# Reshaping a minibinder for the Lj965 prophage repressor

Our target, from the Lj965 prophage repressor of Lactobacillus pasteurii: MIDLSNKRNRERLIEYLLNFAFENGIGFIMVKVGLDDPSASYPDTRMMVINTNLSDPNELPFIIAHEIAHLMLKHSRLDFDSSPINGLRTDSNADRYALKMFLEYCKINDFCFDTWFKFAEVFCIPKRCYYLLENYFRMVG

Our starting minibinder, 65 residues long: NRVEELREELRELYEEMVELLKEYKSAMEEGDDEELEEVQEEFVEVLEEYFEIYSELKKELKKEQ

Here is the predicted structure of the unmutated complex.
Amino acid sequence: MIDLSNKRNRERLIEYLLNFAFENGIGFIMVKVGLDDPSASYPDTRMMVINTNLSDPNELPFIIAHEIAHLMLKHSRLDFDSSPINGLRTDSNADRYALKMFLEYCKINDFCFDTWFKFAEVFCIPKRCYYLLENYFRMVG
Amino acid sequence: NRVEELREELRELYEEMVELLKEYKSAMEEGDDEELEEVQEEFVEVLEEYFEIYSELKKELKKEQ
Repeated sequence: MIDLSNKRNRERLIEYLLNFAFENGIGFIMVKVGLDDPSASYPDTRMMVINTNLSDPNELPFIIAHEIAHLMLKHSRLDFDSSPINGLRTDSNADRYALKMFLEYCKINDFCFDTWFKFAEVFCIPKRCYYLLENYFRMVG
Repeated sequence: NRVEELREELRELYEEMVELLKEYKSAMEEGDDEELEEVQEEFVEVLEEYFEIYSELKKELKKEQ
């Protein structure tokens, strides 16, 4: 019932994330560029640019949360100067922050999960984050 | 060399994108919907060029492996 393959569920989560961004002074632009071209955050302007042209639209909420995380964590100009826009975006700190945003969404809405695997399936969490999610569920379980 | 040329082009495109985002914010504050649309269109053009140059850079770097 809450998985993101249901467009209404996906839209509710995106709305939550964009409201979170607004409350924290983060602006955004939605664009359609190349298929799966990376989204990006621009610290100098505190804006994110989200590419909605995705092979899997269910990934959009986590992509948004990841970009918000970069701006909340104020990732340094060094991270941007040494790589292309998204080359430094594999930073696990941003992924941890994005996961915490999803967990807070679950807390607010009384969504409970027995296993990290079920959480990851419902919210289309990228495989690169599975170790973070497994660690979190071990600590709270 | 070619790698340095591509890196410089990416830096210039990045700076252009930052300036367009500043213009976008100003247009939002003024409620100028026509300017918002124009700036977003220009931003998308620059972003697409950025990805094209980035793709070329990746190819050049693989030649050095």

Let's begin with the site. The target's strands present a largely hydrophobic surface made of I29, M30, V31, Y42, M47 and V49. Beside it lie T45, in a short helix, and a loop carrying V33, D37 and P38. The binder meets this with Y14, M17, L21, Y24 and K25 on helix 1, and with the face of helix 2 running from Q40 to F51.

Every structure and binding effect here is computed rather than measured. At each step we make substitutions in the best design so far, which we'll call the parent sequence.

## 1. E48V/S55R

Judged against the starting design, E48V/S55R confers improved predicted binding. On helix 2, S55 has no lasting partner, whereas the longer, positive R55 forms a salt bridge with target D37. E48 rests against target V33, and V48 only grazes it. The salt bridge is the likelier explanation, though the substitutions aren't tested separately. Both go into the parent sequence.

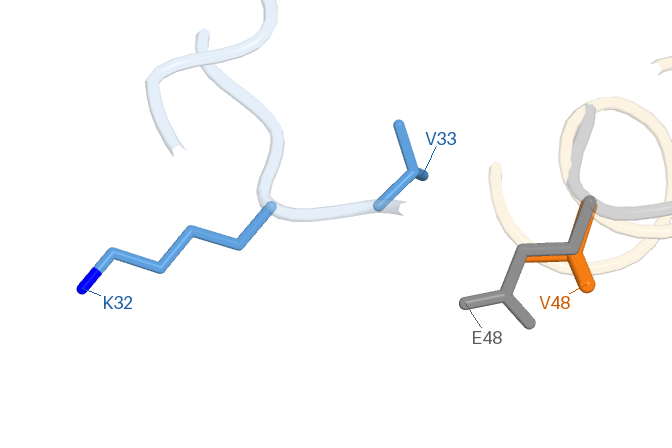
E48V beside target K32 and V33, with the old side chain gray, the new one orange and target residues blue. These views use one predicted model apiece and draw its polar contacts as dashes; the discussion ignores those that don't recur across predictions.

## 2. R7N/R55P

In models of the complex, R7N/R55P binds less favorably than the parent sequence. R7, on helix 1, hydrogen-bonds to the backbone of target D81, and asparagine loses that contact. P55 gives up the bridge to target D37, and proline may also strain the helix. We keep neither.

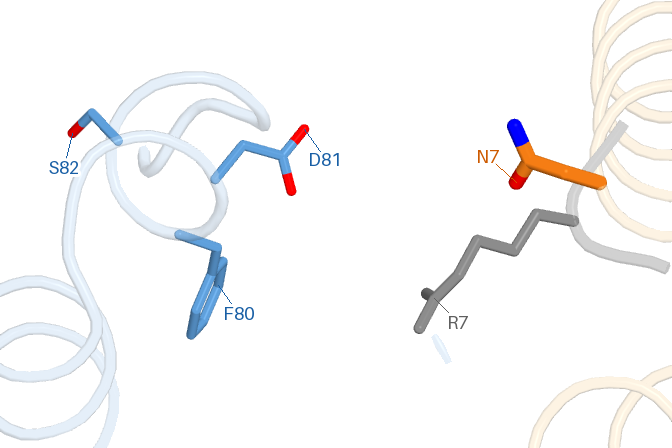
R7N near target F80, D81 and S82.

## 3. L47I/Y50F

Swap in L47I/Y50F and we end up with a weaker predicted binder. L47 sits against target V33, while isoleucine, branching closer to the backbone, only brushes target V33, Y42 and V49. The ring at binder position 50 trades target P84 for F80. Looser packing may be the cost, and the parent sequence stays.

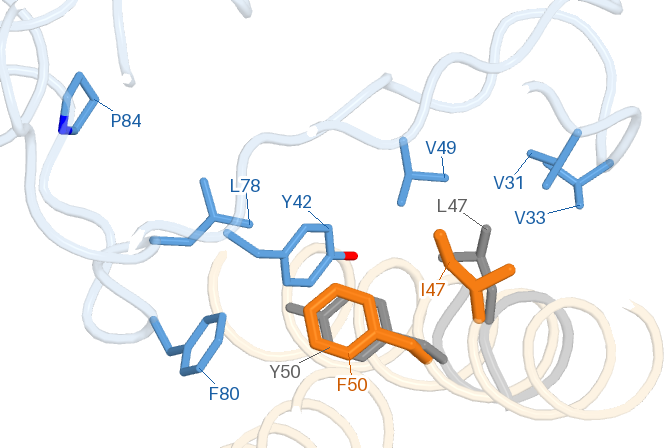
L47I and Y50F among target V31, V33, Y42, V49, L78, F80 and P84.

## 4. L47F

The bottom line on L47F is poorer predicted binding. The ring keeps target V33 and also reaches A40 and V49. Elsewhere, though, binder R11, Y50 and F51 lose touch with target F80, P84 and D37, respectively. Perhaps the extra bulk unsettles the fit in this sequence, so we stay with leucine.

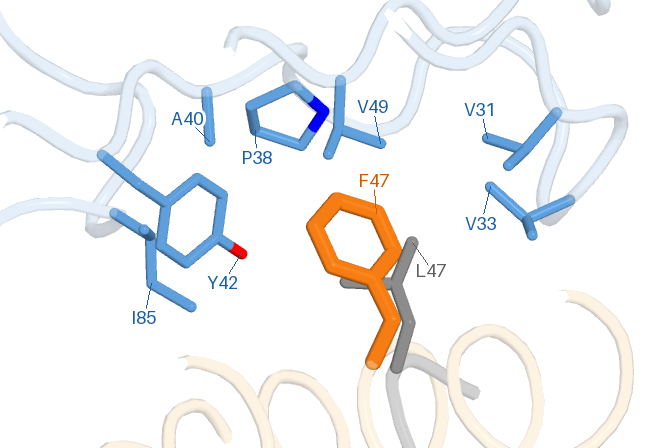
L47F with target V31, V33, P38, A40, Y42, V49 and I85.

## 5. Q40A

Compared with the parent sequence, Q40A confers diminished predicted binding. This helix 2 glutamine lies against target I29 and hydrogen-bonds to the backbone of target M30. Alanine does neither, presumably leaving this end of the helix less well tied to the strand. Q40 stays.

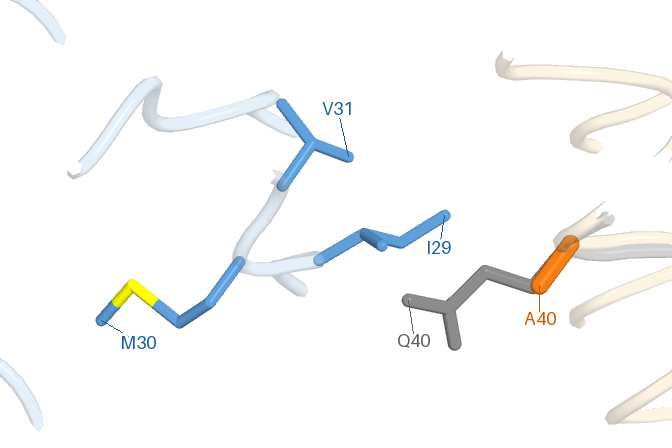
Q40A opposite target I29, M30 and V31.

## 6. L47A

In the modelled complex, L47A binds far less favorably than the parent sequence. Alanine scarcely reaches target V33, and binder F43, a turn away, comes off target Y42. Trimming leucine to a methyl group probably leaves a gap in the hydrophobic center, and we discard the change.

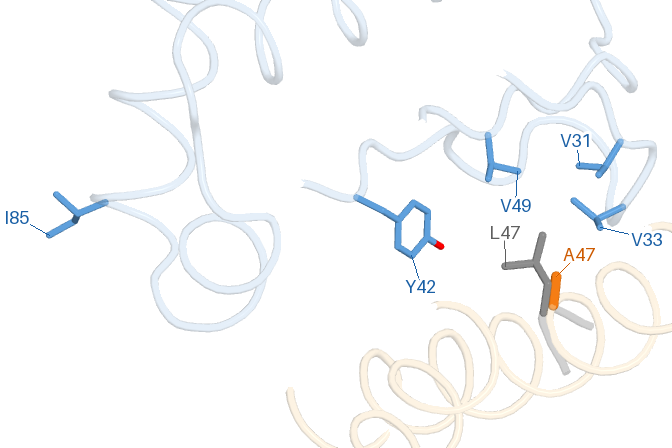
L47A facing target V31, V33, Y42, V49 and I85.

## 7. K25M/F43Y

Put in K25M/F43Y and the binder comes out much weaker in the prediction. M25 still lies against target T45 and M47 but cannot make lysine's hydrogen bond to the T45 backbone. Y43 keeps phenylalanine's contacts with target Y42 and V49 and adds a hydrogen bond to Y42. The contacts don't explain so large a drop, although burying a hydroxyl could be costly. Neither substitution is kept.

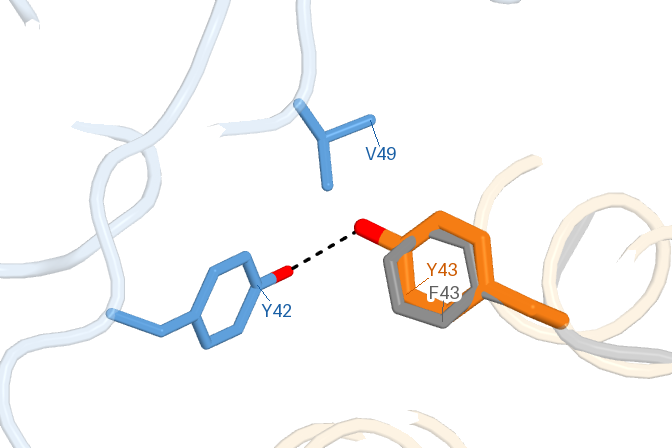
F43Y beside target Y42 and V49.

## 8. L10M/E15R/L21M/Y50L

The verdict on L10M/E15R/L21M/Y50L is poorer computed binding. M10 picks up target P84, while M21 and L50 keep their predecessors' partners. But reversing the charge of binder E15 removes its salt bridge with target R77, and binder Y24, Q40 and F43 all lose some packing on the strands. We can't single out a cause, and the set is dropped.

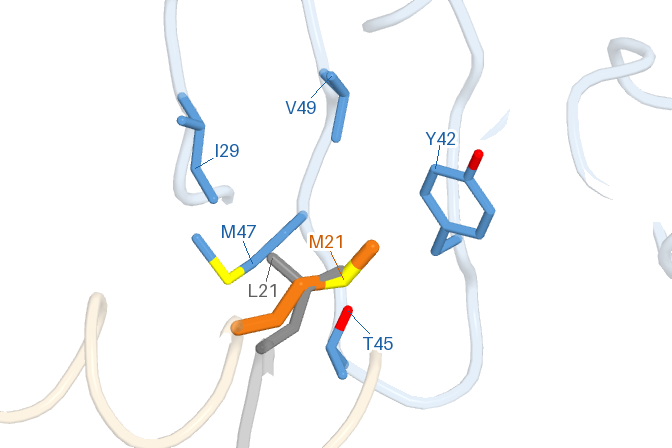
L21M among target I29, Y42, T45, M47 and V49.

## 9. R11Q/Y14H/V48S/R55E

Against the parent sequence, R11Q/Y14H/V48S/R55E confers greatly diminished predicted binding. Q11 lets go of target F80, and the smaller ring of H14 keeps target Y42 but loses R77 and F80. S48, like valine, only skims target V33. E55 replaces the salt bridge with a charge that target D37 should repel. These losses plausibly add up, and we keep the parent sequence.

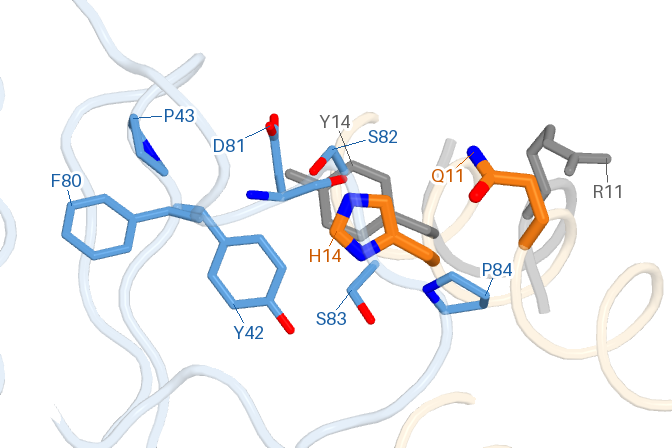
R11Q and Y14H with target Y42, P43, F80, D81, S82, S83 and P84.

## 10. Y14E/K22D

Modelled with the target, Y14E/K22D binds far less favorably than the parent sequence. Y14 spreads across target Y42, R77 and F80, whereas glutamate hardly reaches Y42. Binder position 22 only grazes target T45 either way. That points toward the lost ring, though the added negative charge may matter too. Both are set aside.

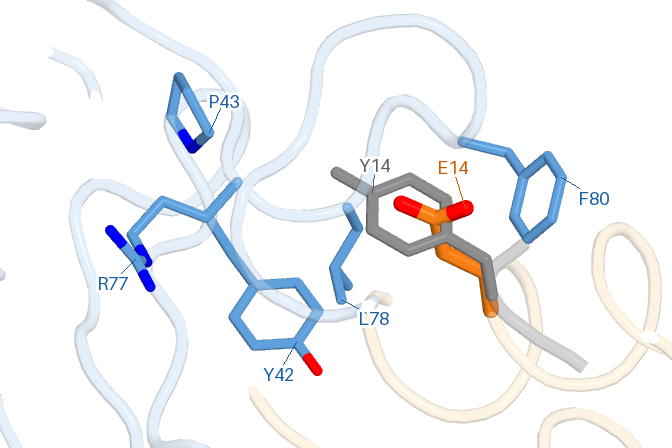
Y14E near target Y42, P43, R77, L78 and F80.

## 11. E15Q/L21E/Q40F/R55L

Swap in E15Q/L21E/Q40F/R55L and we get a far weaker predicted binder. It has no reliable placement on the target, so we can only reason from what is removed: salt bridges to target R77 and D37, the hydrogen bond to target M30, and a leucine nestled against target Y42, T45 and M47. A charge probably suits that last spot poorly. Nothing carries forward.

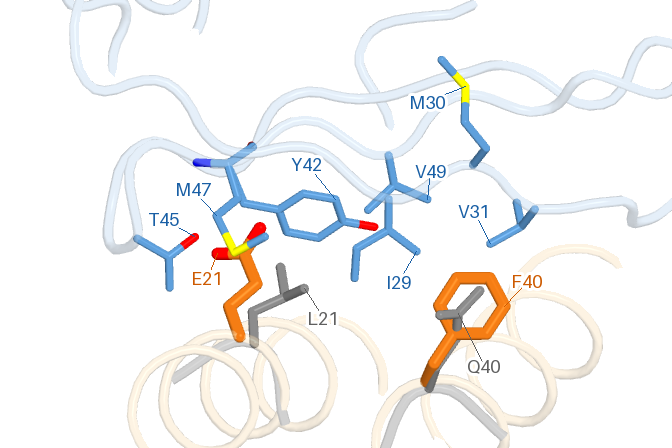
L21E and Q40F, overlaid on the parent's pose, with target I29, M30, V31, Y42, T45, M47 and V49.

## 12. L21K/Y24Q/L47M/F51L

The bottom line on L21K/Y24Q/L47M/F51L is much poorer predicted binding, and the binder sits differently. K21 hydrogen-bonds to the backbone of target T45 and R46, and binder position 24 leaves target I29 and M47 for F22. On helix 2, the new methionine meets target E15, L18 and F28, and L51 meets target L18. Making helix 1 more polar may remove what holds the original arrangement. We return to the parent sequence.

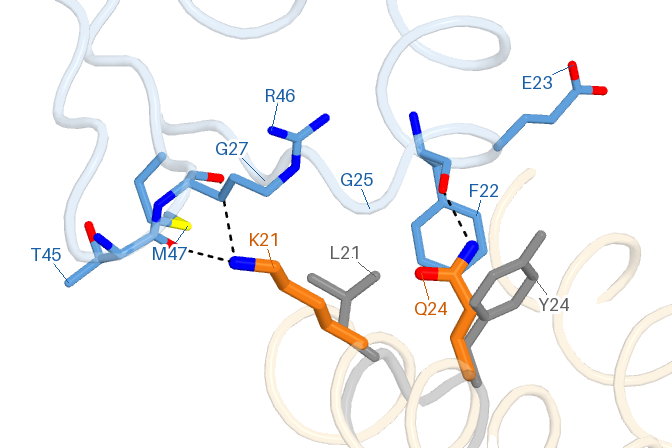
L21K and Y24Q, with the parent overlaid on the variant's pose, beside target F22, E23, G25, G27, T45, R46 and M47.

## 13. F43M/L47N

Judged against the parent sequence, F43M/L47N confers sharply diminished predicted binding. In the parent, F43 covers target Y42 and V49, and L47 covers target V33. The variant's position is too uncertain to read contacts from, but a flexible chain and a small amide are likely poor cover for this hydrophobic patch. We drop both.

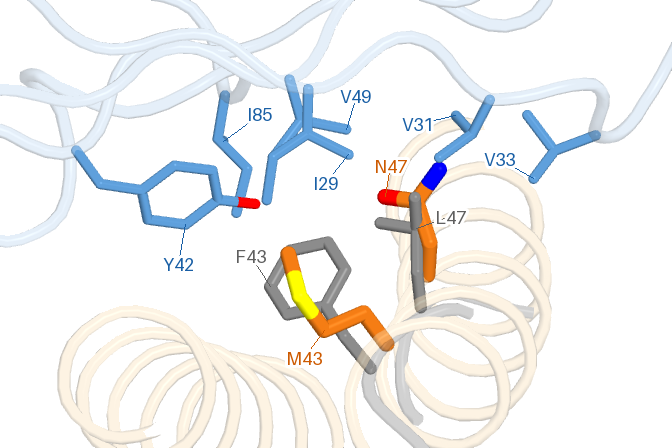
F43M and L47N with target I29, V31, V33, Y42, V49 and I85.

## 14. L21A/Y24H/Q40M/F51S

In the calculations, L21A/Y24H/Q40M/F51S binds far less favorably than the parent sequence. Again, no dependable arrangement emerges. The substitutions shrink the side chains over target M47, remove the amide that bonds to target M30, and take a ring away from target D37, P38 and I85. Their separate effects are unknown, and none is retained.

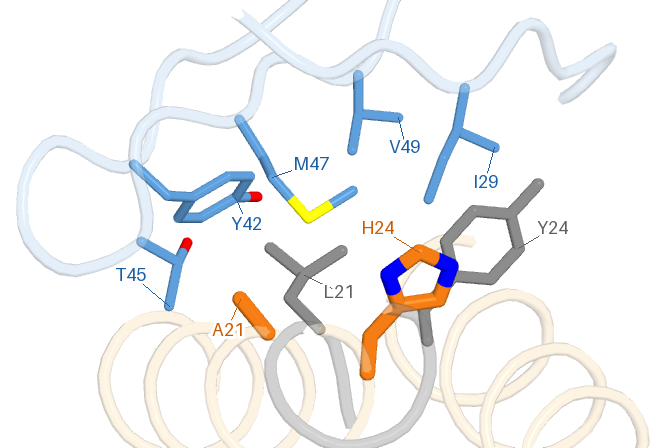
L21A and Y24H with target I29, Y42, T45, M47 and V49.

## 15. F43Q

Introduce F43Q alone and the binder ends up much weaker in the model. Phenylalanine lies against target Y42 and V49, while glutamine merely brushes target I29. Binder Y24 and Q40 also slip off target M47 and I29, respectively, suggesting that the ring supports the packing around it. F43 stays.

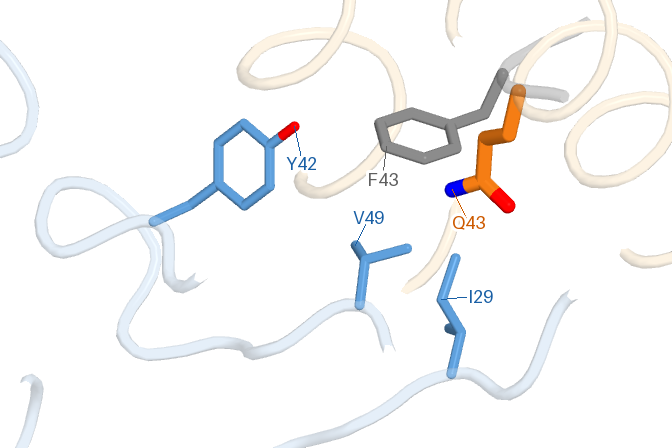
F43Q beside target I29, Y42 and V49.

## 16. F51N

The verdict on F51N is improved predicted binding. F51 leans on target D37, P38 and I85. Asparagine keeps only D37 but now hydrogen-bonds to it. An amide plausibly suits this charged loop better than a nonpolar ring, even though binder R11 and Y50 lose their contacts with target F80 and P84. N51 joins the parent sequence.

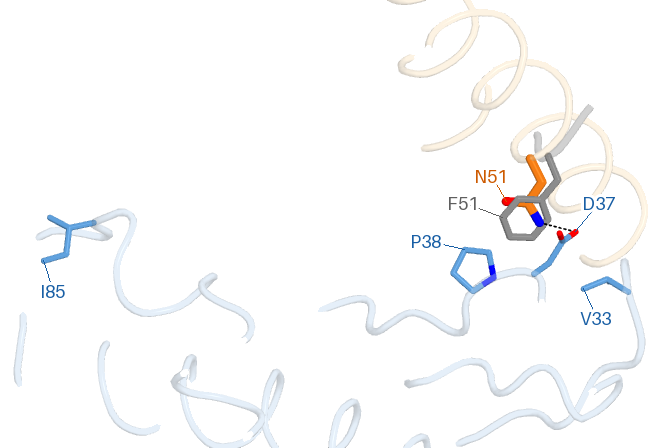
F51N near target V33, D37, P38 and I85.

## 17. L47R

Relative to the updated parent sequence, L47R confers greatly diminished predicted binding. Arginine gives up leucine's packing against target V33 and makes hydrogen bonds to target Y42 and the backbone of P38. Those bonds probably cannot repay the cost of putting a charge among hydrophobic residues. We leave it behind.

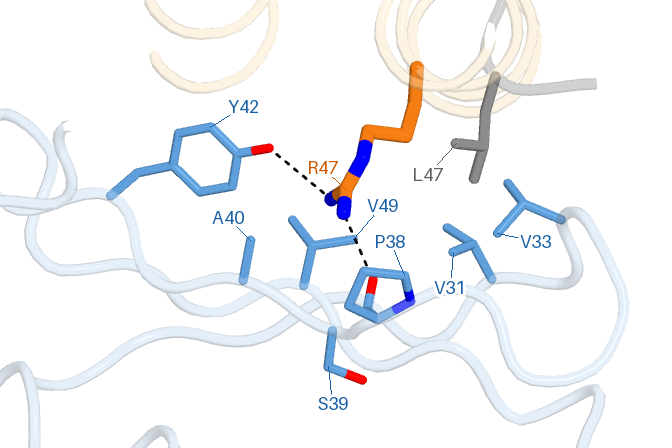
L47R among target V31, V33, P38, S39, A40, Y42 and V49.

## 18. M17E/K25Q/L47F/L57Y

In the modelled complex, M17E/K25Q/L47F/L57Y binds more favorably than the parent sequence. Where M17 only grazes target Y42, E17 rests against it and forms a hydrogen bond. Q25 preserves lysine's bond to the backbone of target T45, F47 spans target V33 and V49, and position 57 still has no steady partner. Binder V18 and N51 gain contact with target D44 and P38, respectively, while binder Q40 and N51 lose their hydrogen bonds.

Remember that L47F alone lowers predicted binding in step 4. Its new surroundings, including N51, may accommodate the ring, or the other substitutions may outweigh its cost. All four carry forward.

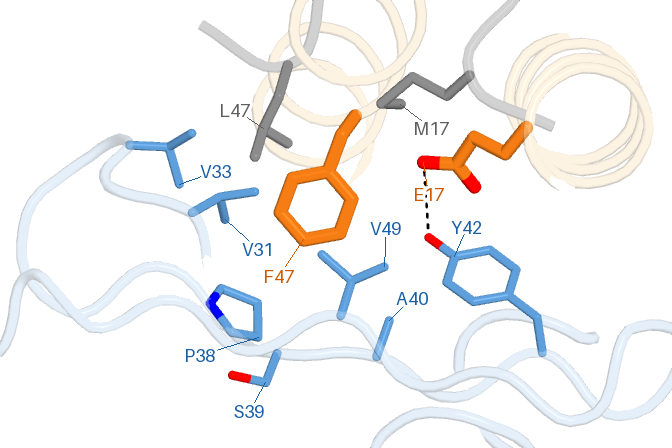
M17E and L47F with target V31, V33, P38, S39, A40, Y42 and V49.

## 19. L21Q/E35R/Y50F/Y54K

Swap in L21Q/E35R/Y50F/Y54K and we have a weaker predicted binder. Q21 keeps leucine's neighbors and adds a hydrogen bond to target T45. Among the previously unengaged positions, F50 reaches target R77 and L78, K54 skims target R77 and F80, and R35 stays clear. However, binder F43 loses target Y42, and N51 loses target P38. Burying an amide at position 21 may be the cost, though the contacts don't settle it. The parent sequence stands.

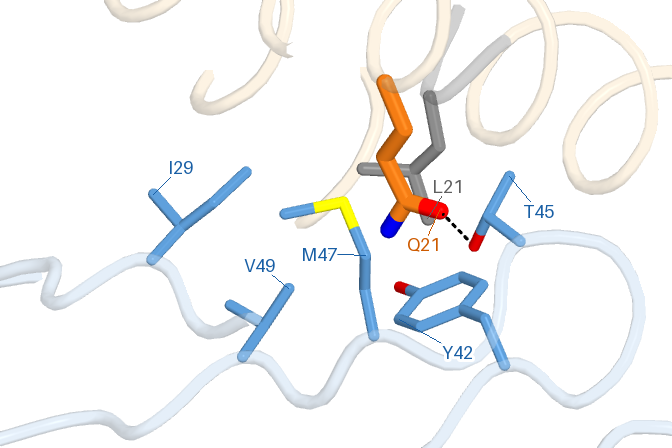
L21Q among target I29, Y42, T45, M47 and V49.

## What this target wants

The best design comes from step 18. It carries M17E/K25Q/L47F/E48V/F51N/S55R/L57Y and is predicted to bind far better than the start.

Here is its sequence: NRVEELREELRELYEEEVELLKEYQSAMEEGDDEELEEVQEEFVEVFVEYNEIYREYKKELKKEQ

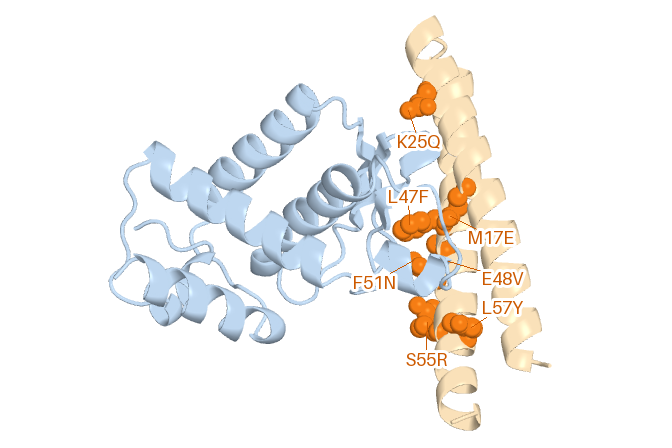
The whole final complex, with the target pale blue, the binder pale orange and side chains that differ from the start as orange spheres.

The predictions favor a hydrophobic center over the target's strands. Binder L21 and Y24 cover target M47 and its neighbors, F43 meets target Y42 and V49, and V44 meets target V31. Binder position 47 calls for a substantial nonpolar side chain against target V33: leucine or, in the final combination, phenylalanine. The clearest evidence is at positions 43 and 47, where single substitutions cause large predicted losses.

Around that center, the predictions favor keeping binder Y14 against target Y42 and Q40 against target I29, with asparagine at 51 and arginine at 55 facing the target's D37 loop. The best design also has E17 bonding to target Y42 and a hydrogen-bond donor at 25 for the target's T45 backbone. Of these, only positions 40 and 51 are tested alone.

Finally, the predictions argue against shrinking the central side chains or making them polar or charged, even when that adds a hydrogen bond. They favor keeping the center nonpolar and placing polar partners around its rim.